The target is an S1-like domain-containing protein from Akkermansiaceae, possibly just one domain of it.

Target sequence: MKLYPYQTVQAVAVIAERIADTAFRATLPNGKTTVAFVEKKNAPLRDVLKPGDRVNVTICPADFDRARVDGLAE

Starting nanobody, numbered sequentially along the chain: QLQLVESGGGLVQAGGSMRLSCAASGSFSRDVWGWHRQAPGKQRELVAAIGGEKTHYDDSVKGRFTISRDNTKNTVYLQMNSLKVEDTAVYYCARITRISGYLRQYWGQGTQVTVSS

Structure prediction before any mutation:
């Protein structure tokens, strides 16, 4: 997913379930579900994320159905 | 309490080899280890990671670098072969572990690797 900084939204999402090796279903703060993708540069997170874990995500405003995982939330 | 200590860095000629080590205090199940590097003027990037039996490598180091671990010593290694000047960077050890139900990521202080022609 290609994102430009001025066209993005950042949020904390909660992991709900793994749906692929690199992707998880997650819940956004507004209650909406998104697919959170973990890019290769964050590959360690692919191996450890479980339901309930909190991650920082970046979302394109035109496509809230997909989000990029940026790292663990504080 | 939890500390990561890198060692093994230094100066090496292009084409040479070097092995980095990173030891951690404490032992936790389901840890994922990573090596990251940061060259001057660049963002820190993942070089290699190991979790369970899975390994991950950046495309620029695949076939040249090998990550491994020794759980009895709570230590991870990065064997670097066929080094290039472009591999010059500060190398950071990282560890992701679960403490009290929450994932935490820890970083070492970094060790300099300098590859000269």
């Amino acid at each position: 997913m290609k994102l430009y900084p001025y066209q993005t939204v950042q949020a904390v999402a909660v992991i709900a379930e793994r749906i692929a090796d690199t992707a998880f279903r997650a819940t956004l703060p507004n209650g909406k579900t998104t697919v959170a993708f973990v890019e290769k540069k964050n590959a360690p997170l692919r191996d450890v994320l479980k339901p309930g874990d909190r991650v920082n995500v970046t979302i394109c405003p035109a496509d809230f159905d997909r989000a990029r995982v940026d790292g663990l939330a504080e | 309490q939890l500390q990561l200590v890198e060692s093994g860095g230094g100066l090496v000629q292009a084409g040479g080899s070097m092995r980095l080590s990173c030891a951690a205090s404490g032992s936790f199940s389901r840890d994922v280890w990573g090596w990251h590097r940061q060259a001057p003027g660049k963002q820190r990037e993942l070089v290699a990671a190991i979790g369970g039996e899975k390994t991950h490598y950046d495309d620029s180091v695949k076939g040249r670098f090998t990550i491994s671990r020794d759980n009895t010593k709570n230590t991870v290694y990065l064997q670097m072969n066929s080094l290039k000047v472009e591999d010059t960077a500060v190398y950071y050890c990282a560890r992701i572990t679960r403490i009290s139900g929450y994932l935490r990521q820890y970083w070492g202080q970094g060790t300099q690797v300098t590859v000269s022609s």

All structures and binding effects here are computational predictions, not experimental measurements.

## Mutant 1: positions 54 and 105

Q: What happens when the binder's Lys54 changes to His and Gln105 to Phe?

A: Predicted binding is weaker, so the starting design remains the best so far. Lys54, in the CDR2 loop, only brushes the target's Asp21 and Asp47, while Gln105 in CDR3 grazes target Leu72. The mutant cannot be placed reliably on the target. Losing a positive charge near acidic residues may hurt, but either mutation could be responsible.

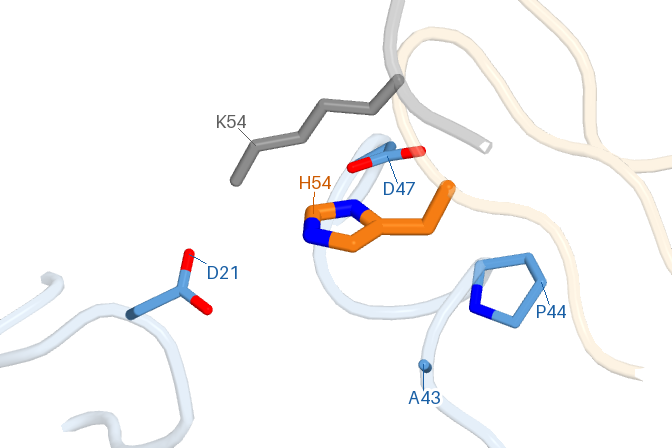
Lys54 to His near target Asp21, Ala43, Pro44 and Asp47, with the old side chain gray, the new one orange and target residues blue. These views use one predicted model apiece and draw its polar contacts as dashes; the discussion ignores those that don't recur across predictions.

## Mutant 2: position 103

Q: Does it matter if Leu103, in the binder's CDR3, changes to Ile?

A: The swap is predicted to be neutral and is not kept. Leu103 rests against the target's Val48, Leu49, Asp53 and Leu72, and Ile reaches all but Leu49, so this mostly hydrophobic patch seems to accept either isomer. Elsewhere, binder Lys54 gains a salt bridge to target Asp47, and binder Ile96 stops packing against target Pro44.

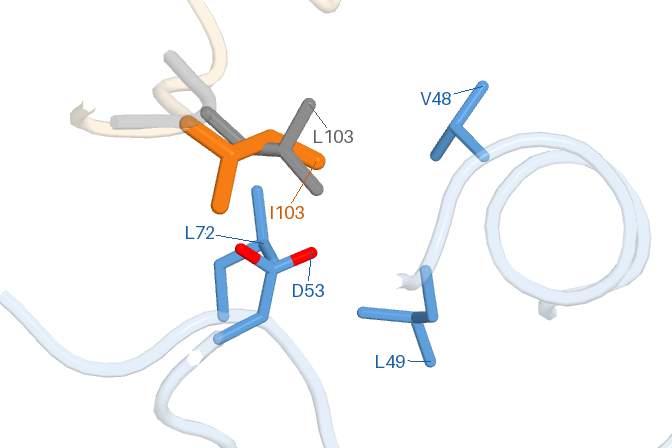
Leu103 to Ile beside target Val48, Leu49, Asp53 and Leu72.

## Mutant 3: positions 32 and 103

Q: How does the binder fare with Val32 to Ile and Leu103 to Val?

A: This pair is predicted to be deleterious. Before the change, Val32 in CDR1 lies against the target's Pro44 and Val48; afterward, no dependable bound arrangement emerges. Ile may crowd that spot, or the shorter Val103 may cover too little of the patch that Leu occupies.

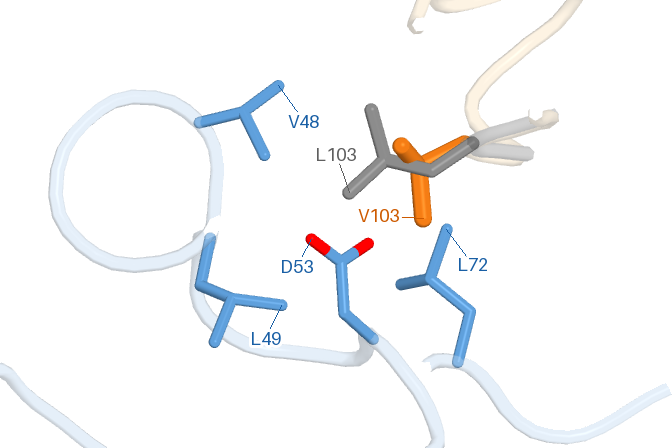
Leu103 to Val with target Val48, Leu49, Asp53 and Leu72.

## Mutant 4: positions 30 and 56

Q: What about Arg30 to Lys in the binder's CDR1, together with His56 to Tyr in CDR2?

A: Predicted binding is about the same, and neither mutation is carried forward. Arg30 only skims target Val48, and Lys finds no lasting contact. Tyr56 keeps His's contact with target Ala43 but trades a hydrogen bond to target Asp47 for packing against target Lys40. The binder's Lys54 and Ile96 change contacts as in mutant 2.

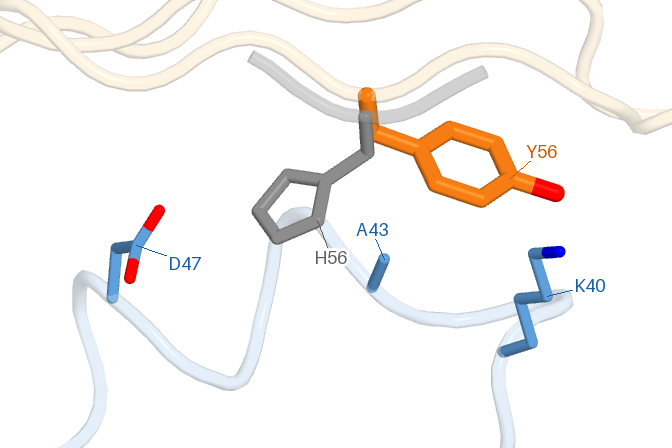
His56 to Tyr near target Lys40, Ala43 and Asp47.

## Mutant 5: position 57

Q: What does removing a whole side chain from the binder's CDR2, with Tyr57 to Gly, do?

A: It is predicted to be neutral, so Tyr stays. Tyr57 hydrogen-bonds to target Lys40 through its backbone, whereas Gly makes only a glancing contact there. Neither the ring nor that bond appears essential in this design.

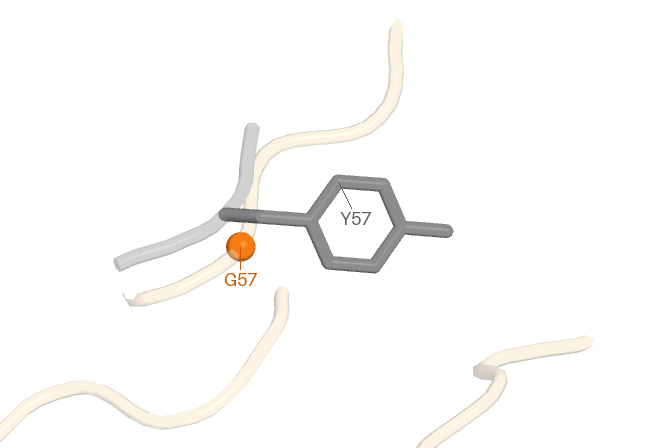
Tyr57 to Gly, with no target residue close enough to draw.

## Mutant 6: position 56

Q: How does His56 to Tyr perform alone in the starting binder?

A: Predicted binding is essentially unchanged, and the starting design stands. Tyr again lies against the target's Lys40 and Ala43 without the hydrogen bond to Asp47, while binder framework residue Leu46 loses its packing with target Lys41. The larger ring's added contact may roughly offset these losses.

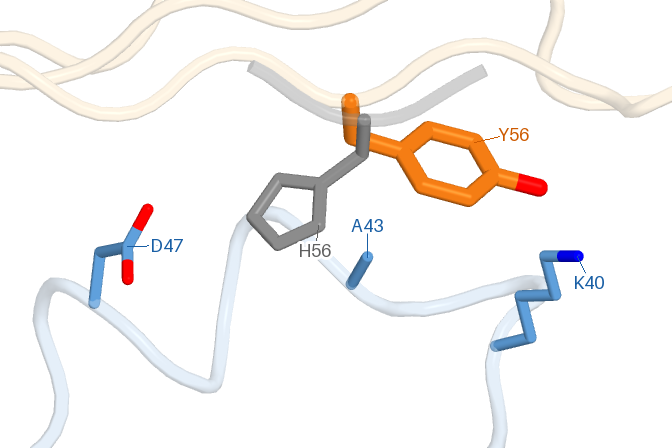
His56 to Tyr alongside target Lys40, Ala43 and Asp47.

## Mutant 7: positions 57 and 98

Q: What if the binder takes both Tyr57 to Arg and Arg98 to Gln?

A: Predicted binding is much weaker. Arg98 in CDR3 forms a salt bridge with target Asp53 and a hydrogen bond to the backbone of target Val48. Uncharged Gln cannot replace that bridge, and Arg57 could repel target Lys40. Both explanations are plausible, but the mutant has no reliable placement in which to check them.

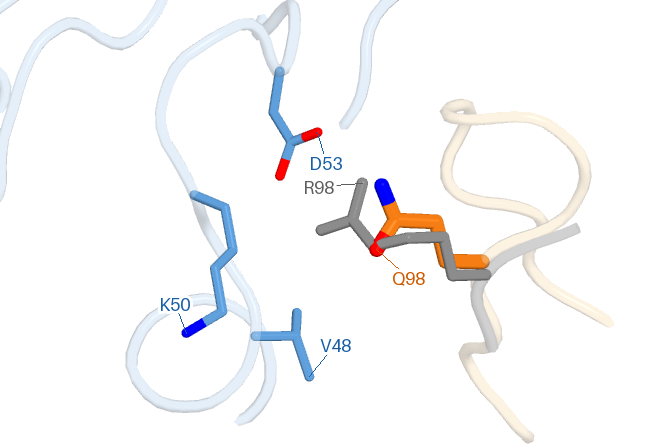
Arg98 to Gln, overlaid on the earlier design's pose, with target Val48, Lys50 and Asp53.

## Mutant 8: position 103

Q: How does an aromatic ring suit the binder, with Leu103 to Tyr?

A: The mutation is predicted to be strongly deleterious. Leu fits against the target's Val48, Leu49, Asp53 and Leu72, but with Tyr the binder's position becomes uncertain. Since Ile is tolerated, the ring and its polar hydroxyl are probably too bulky or the wrong shape for this site.

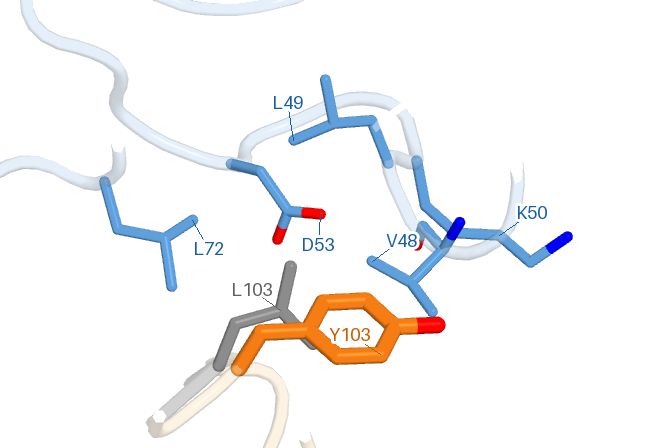
Leu103 to Tyr, overlaid on the earlier design's pose, with target Val48, Leu49, Lys50, Asp53 and Leu72.

## Mutant 9: position 96

Q: What is the effect of Ile96 to Leu in the binder's CDR3?

A: Predicted binding holds level, and Ile is retained. Ile96 meets target Pro44, and Leu extends that contact to Leu45 and Val48 in the same helix. Meanwhile, binder Ala49 stops packing against Pro44, so hydrophobic contact may simply be redistributed.

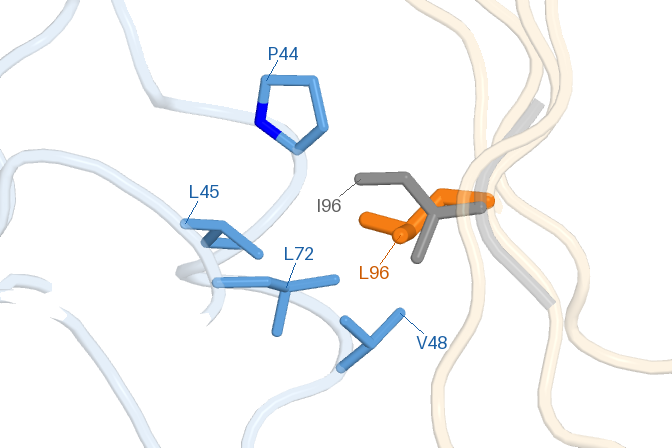
Ile96 to Leu among target Pro44, Leu45, Val48 and Leu72.

## Mutant 10: positions 30 and 51

Q: What comes of pairing Arg30 to Asn with Gly51 to Leu in the binder?

A: Predicted binding is stronger, making this the best design so far, and both mutations carry forward. Asn30 has no stable target contact. In CDR2, Leu51 presses against target Asp47, which Gly hardly reaches, and binder Lys54 now packs and forms a salt bridge with that same residue. Binder Val32 and Ile96 lose their packing with target Val48 and Pro44, respectively. A snugger fit around Asp47 may explain the gain, though this mutant cannot separate the two mutations.

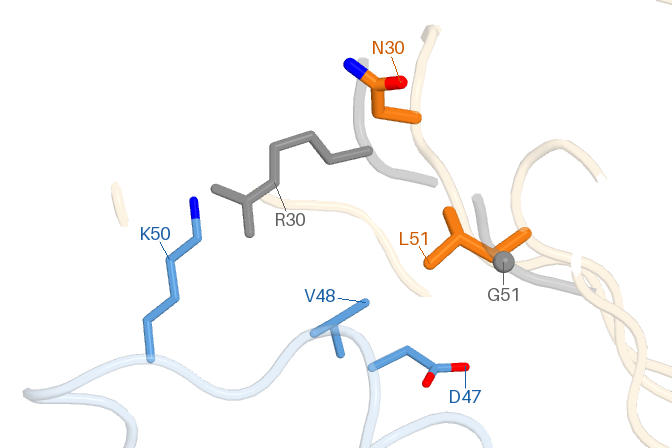
Gly51 to Leu and Arg30 to Asn, with target Asp47, Val48 and Lys50.

## Mutant 11: positions 57 and 96

Q: How does this new binder respond to Tyr57 to Phe and Ile96 to Asn?

A: Predicted binding is far weaker. In the best design so far, Tyr57 only grazes target Lys40, and Ile96 sits loosely by target Pro44, Leu45, Val48 and Leu72. The mutant yields no trustworthy complex. Polar Asn in hydrophobic surroundings is the likelier cause, since position 57 tolerates even Gly in the starting design, but it is not tested alone.

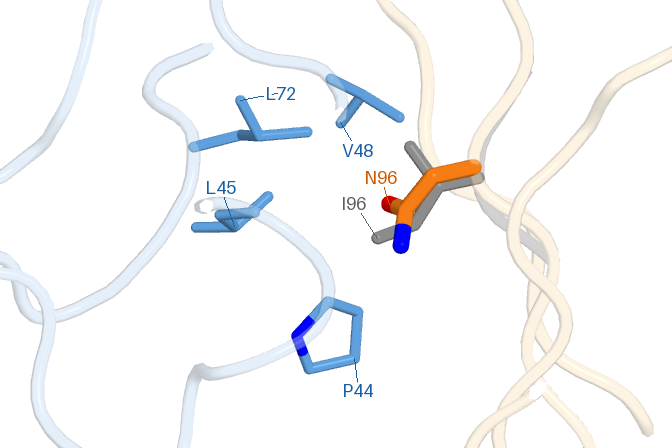
Ile96 to Asn near target Pro44, Leu45, Val48 and Leu72.

## Mutant 12: position 56

Q: What does His56 to Tyr do in the binder carrying Asn30 and Leu51?

A: Here it is predicted to be beneficial, and it joins the best design so far. Tyr preserves both the contact with target Ala43 and the hydrogen bond to target Asp47. It also packs against target Pro44, a contact that binder Ala49 gives up. In the starting design, the same mutation loses the hydrogen bond, so the changed surroundings may let the ring sit differently.

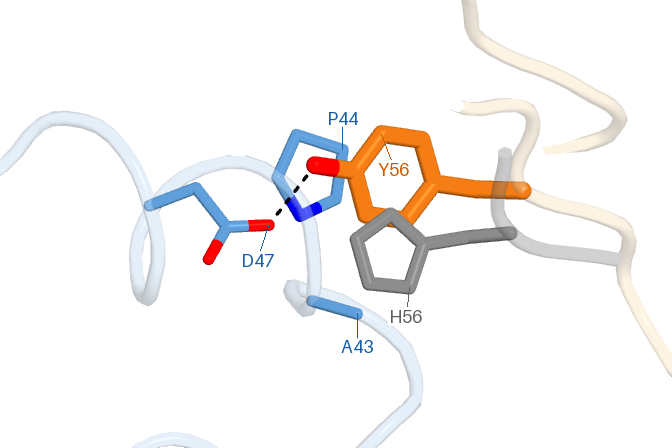
His56 to Tyr with target Ala43, Pro44 and Asp47.

## Mutant 13: position 54

Q: With Tyr56 in place, what happens when binder Lys54 changes to His?

A: The change is predicted to be highly deleterious. Lys54 forms a salt bridge with target Asp47, whereas the shorter, mostly uncharged His holds no steady contact. Binder Tyr56 also loses its packing against target Pro44. Reach and positive charge both seem to matter here, which fits mutant 1 too.

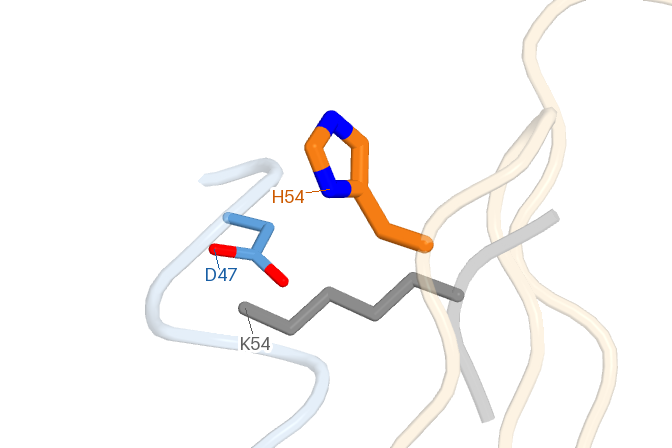
Lys54 to His beside target Asp47.

## Mutant 14: position 103

Q: What if the binder gains a charge through Leu103 to Lys?

A: Predicted binding is much weaker. Lys keeps Leu's contacts with target Val48, Asp53 and Leu72, adding a salt bridge to Asp53 and a hydrogen bond to the Val48 backbone. Binder Val32 and Tyr102 also gain packing, with target Val48 and Arg54 respectively. However, binder Arg98 loses its own bond to that backbone and its contact with target Lys50. Lys may compete with Arg98 while paying to bury a charge in a largely nonpolar patch.

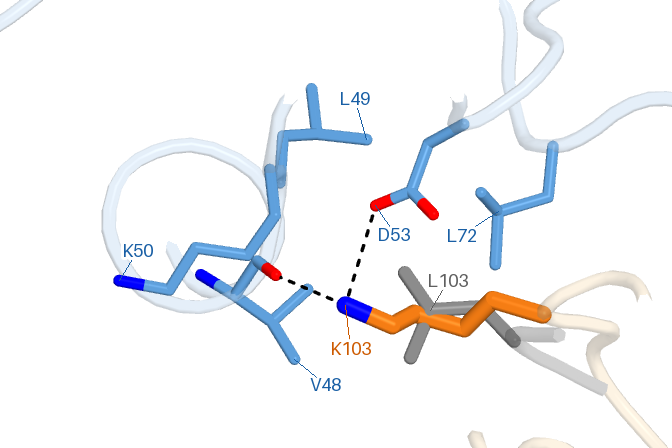
Leu103 to Lys among target Val48, Leu49, Lys50, Asp53 and Leu72.

## Mutant 15: position 30

Q: Does returning the binder's Asn30 to Arg change anything?

A: The reversal is predicted to be neutral, and Asn stays. Neither side chain has a persistent contact with the target in this design. That points to Gly51 to Leu as the source of the gain in mutant 10.

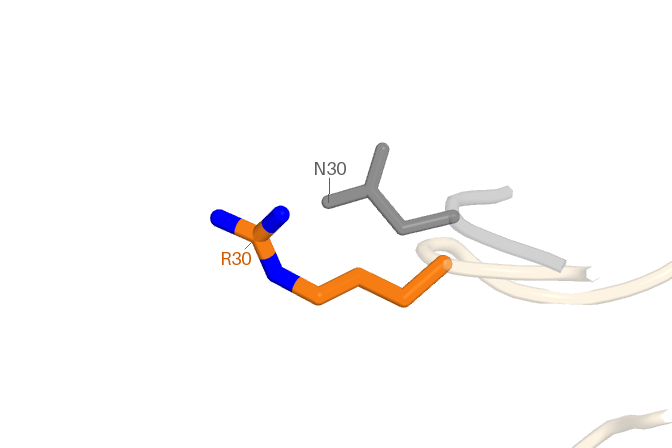
Asn30 to Arg, with no target residue near enough to show.

## Mutant 16: positions 51 and 105

Q: How do Leu51 to Tyr and Gln105 to Leu affect the binder?

A: Together they weaken predicted binding. Leu51 now only brushes the target's Asp47 and Val48, while Tyr51 settles against its Pro44 and Asp47. Binder Tyr56 shifts to target Lys40, losing its hold on target Ala43, Pro44 and Asp47. Position 105 skims target Leu72 either way. The two tyrosines may compete for space, though an effect of Leu105 cannot be excluded.

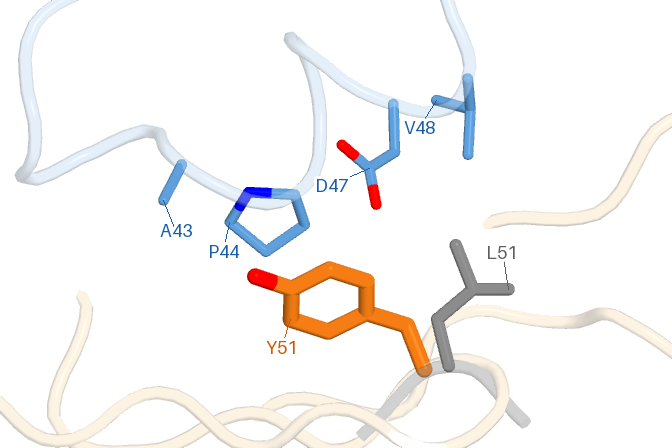
Leu51 to Tyr near target Ala43, Pro44, Asp47 and Val48.

## Mutant 17: positions 54 and 103

Q: What about changing the binder's Lys54 to Arg and Leu103 to Trp?

A: The combination is predicted to be strongly deleterious. It alters both the salt bridge partner of target Asp47 and the residue covering target Val48, Asp53 and Leu72, and no convincing bound structure results. Arg keeps the charge, so bulky Trp is the stronger suspect, echoing Tyr in mutant 8. Arg54 alone remains untested.

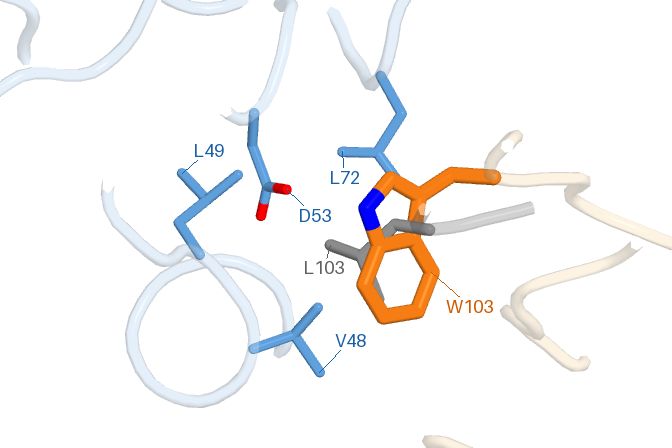
Leu103 to Trp with target Val48, Leu49, Asp53 and Leu72.

## Mutant 18: position 102

Q: What follows from Tyr102 to Val in the binder's CDR3?

A: Predicted binding is stronger, and this becomes the best design so far. Neither Tyr nor Val touches the target consistently, so the contacts do not explain the result. An effect on the loop carrying binder Arg98 and Leu103 is possible but speculative.

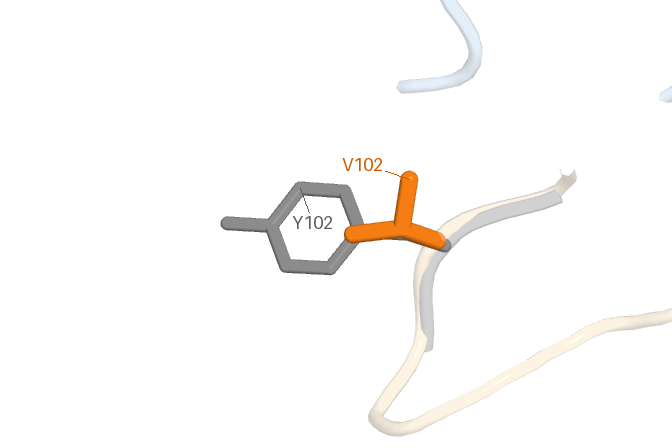
Tyr102 to Val, with no target residue within drawing range.

## Mutant 19: positions 51 and 96

Q: How does the binder do with Leu51 to Ile and Ile96 to Asn?

A: Predicted binding is far weaker, and neither mutation is kept. Ile51 lies against target Pro44 and Asp47, where Leu makes only light contact with Asp47 and Val48, and binder Val32, Ala49 and Lys54 gain packing too. Asn96 stays loosely near target Leu45 and Leu72 but no longer brushes Val48. These contacts hardly explain the drop. As in mutant 11, a polar side chain facing nonpolar residues may be the cause, though Ile51 could contribute.

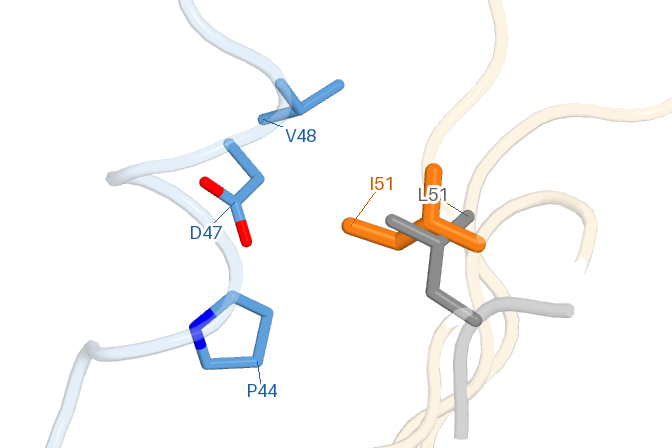
Leu51 to Ile beside target Pro44, Asp47 and Val48.

## The best design overall

Mutant 18 ranks highest, carrying Arg30 to Asn, Gly51 to Leu, His56 to Tyr and Tyr102 to Val. Its predicted binding is much stronger than the starting design's, and confidence in its modelled interface is moderate.

Final sequence: QLQLVESGGGLVQAGGSMRLSCAASGSFSNDVWGWHRQAPGKQRELVAAILGEKTYYDDSVKGRFTISRDNTKNTVYLQMNSLKVEDTAVYYCARITRISGVLRQYWGQGTQVTVSS

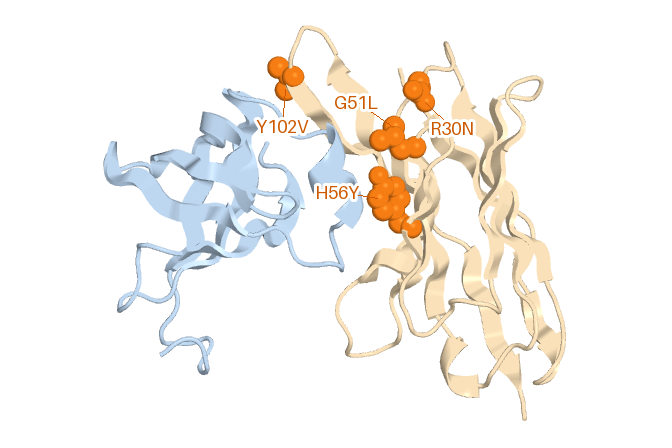
The final complex, with the target pale blue, the binder pale orange and side chains that differ from the start as orange spheres.

## What this target wants from a binder

The predictions favor hydrophobic contact along the target's helix from Ala43 to Val48, flanked by salt bridges. Binder Val32 and Leu46 rest on target Pro44, while binder Lys54, Asp59 and Arg98 pair with target Asp47, Lys40 and Asp53, respectively. The case for a long, positive side chain is clearest at position 54, since Arg98 is changed only in a pair and Asp59 never is.

Around target Asp47, the favored binder combination is Leu51, Lys54 and Tyr56. The Tyr ring is predicted to help in the setting where it both covers the helix and keeps the hydrogen bond. In CDR3, the predictions prefer a medium aliphatic side chain, Leu or Ile, at positions 96 and 103, and Val over Tyr at 102 for reasons the contacts do not reveal. Binder position 30 appears tolerant.

The predictions argue against His at binder position 54 and against an aromatic ring or Lys at 103. Paired mutations also cast doubt on Asn96, Gln98, Val103 and a second ring at 51. Added contacts alone are a poor guide: the favored side chains suit the local polarity and leave their neighbors' key interactions intact.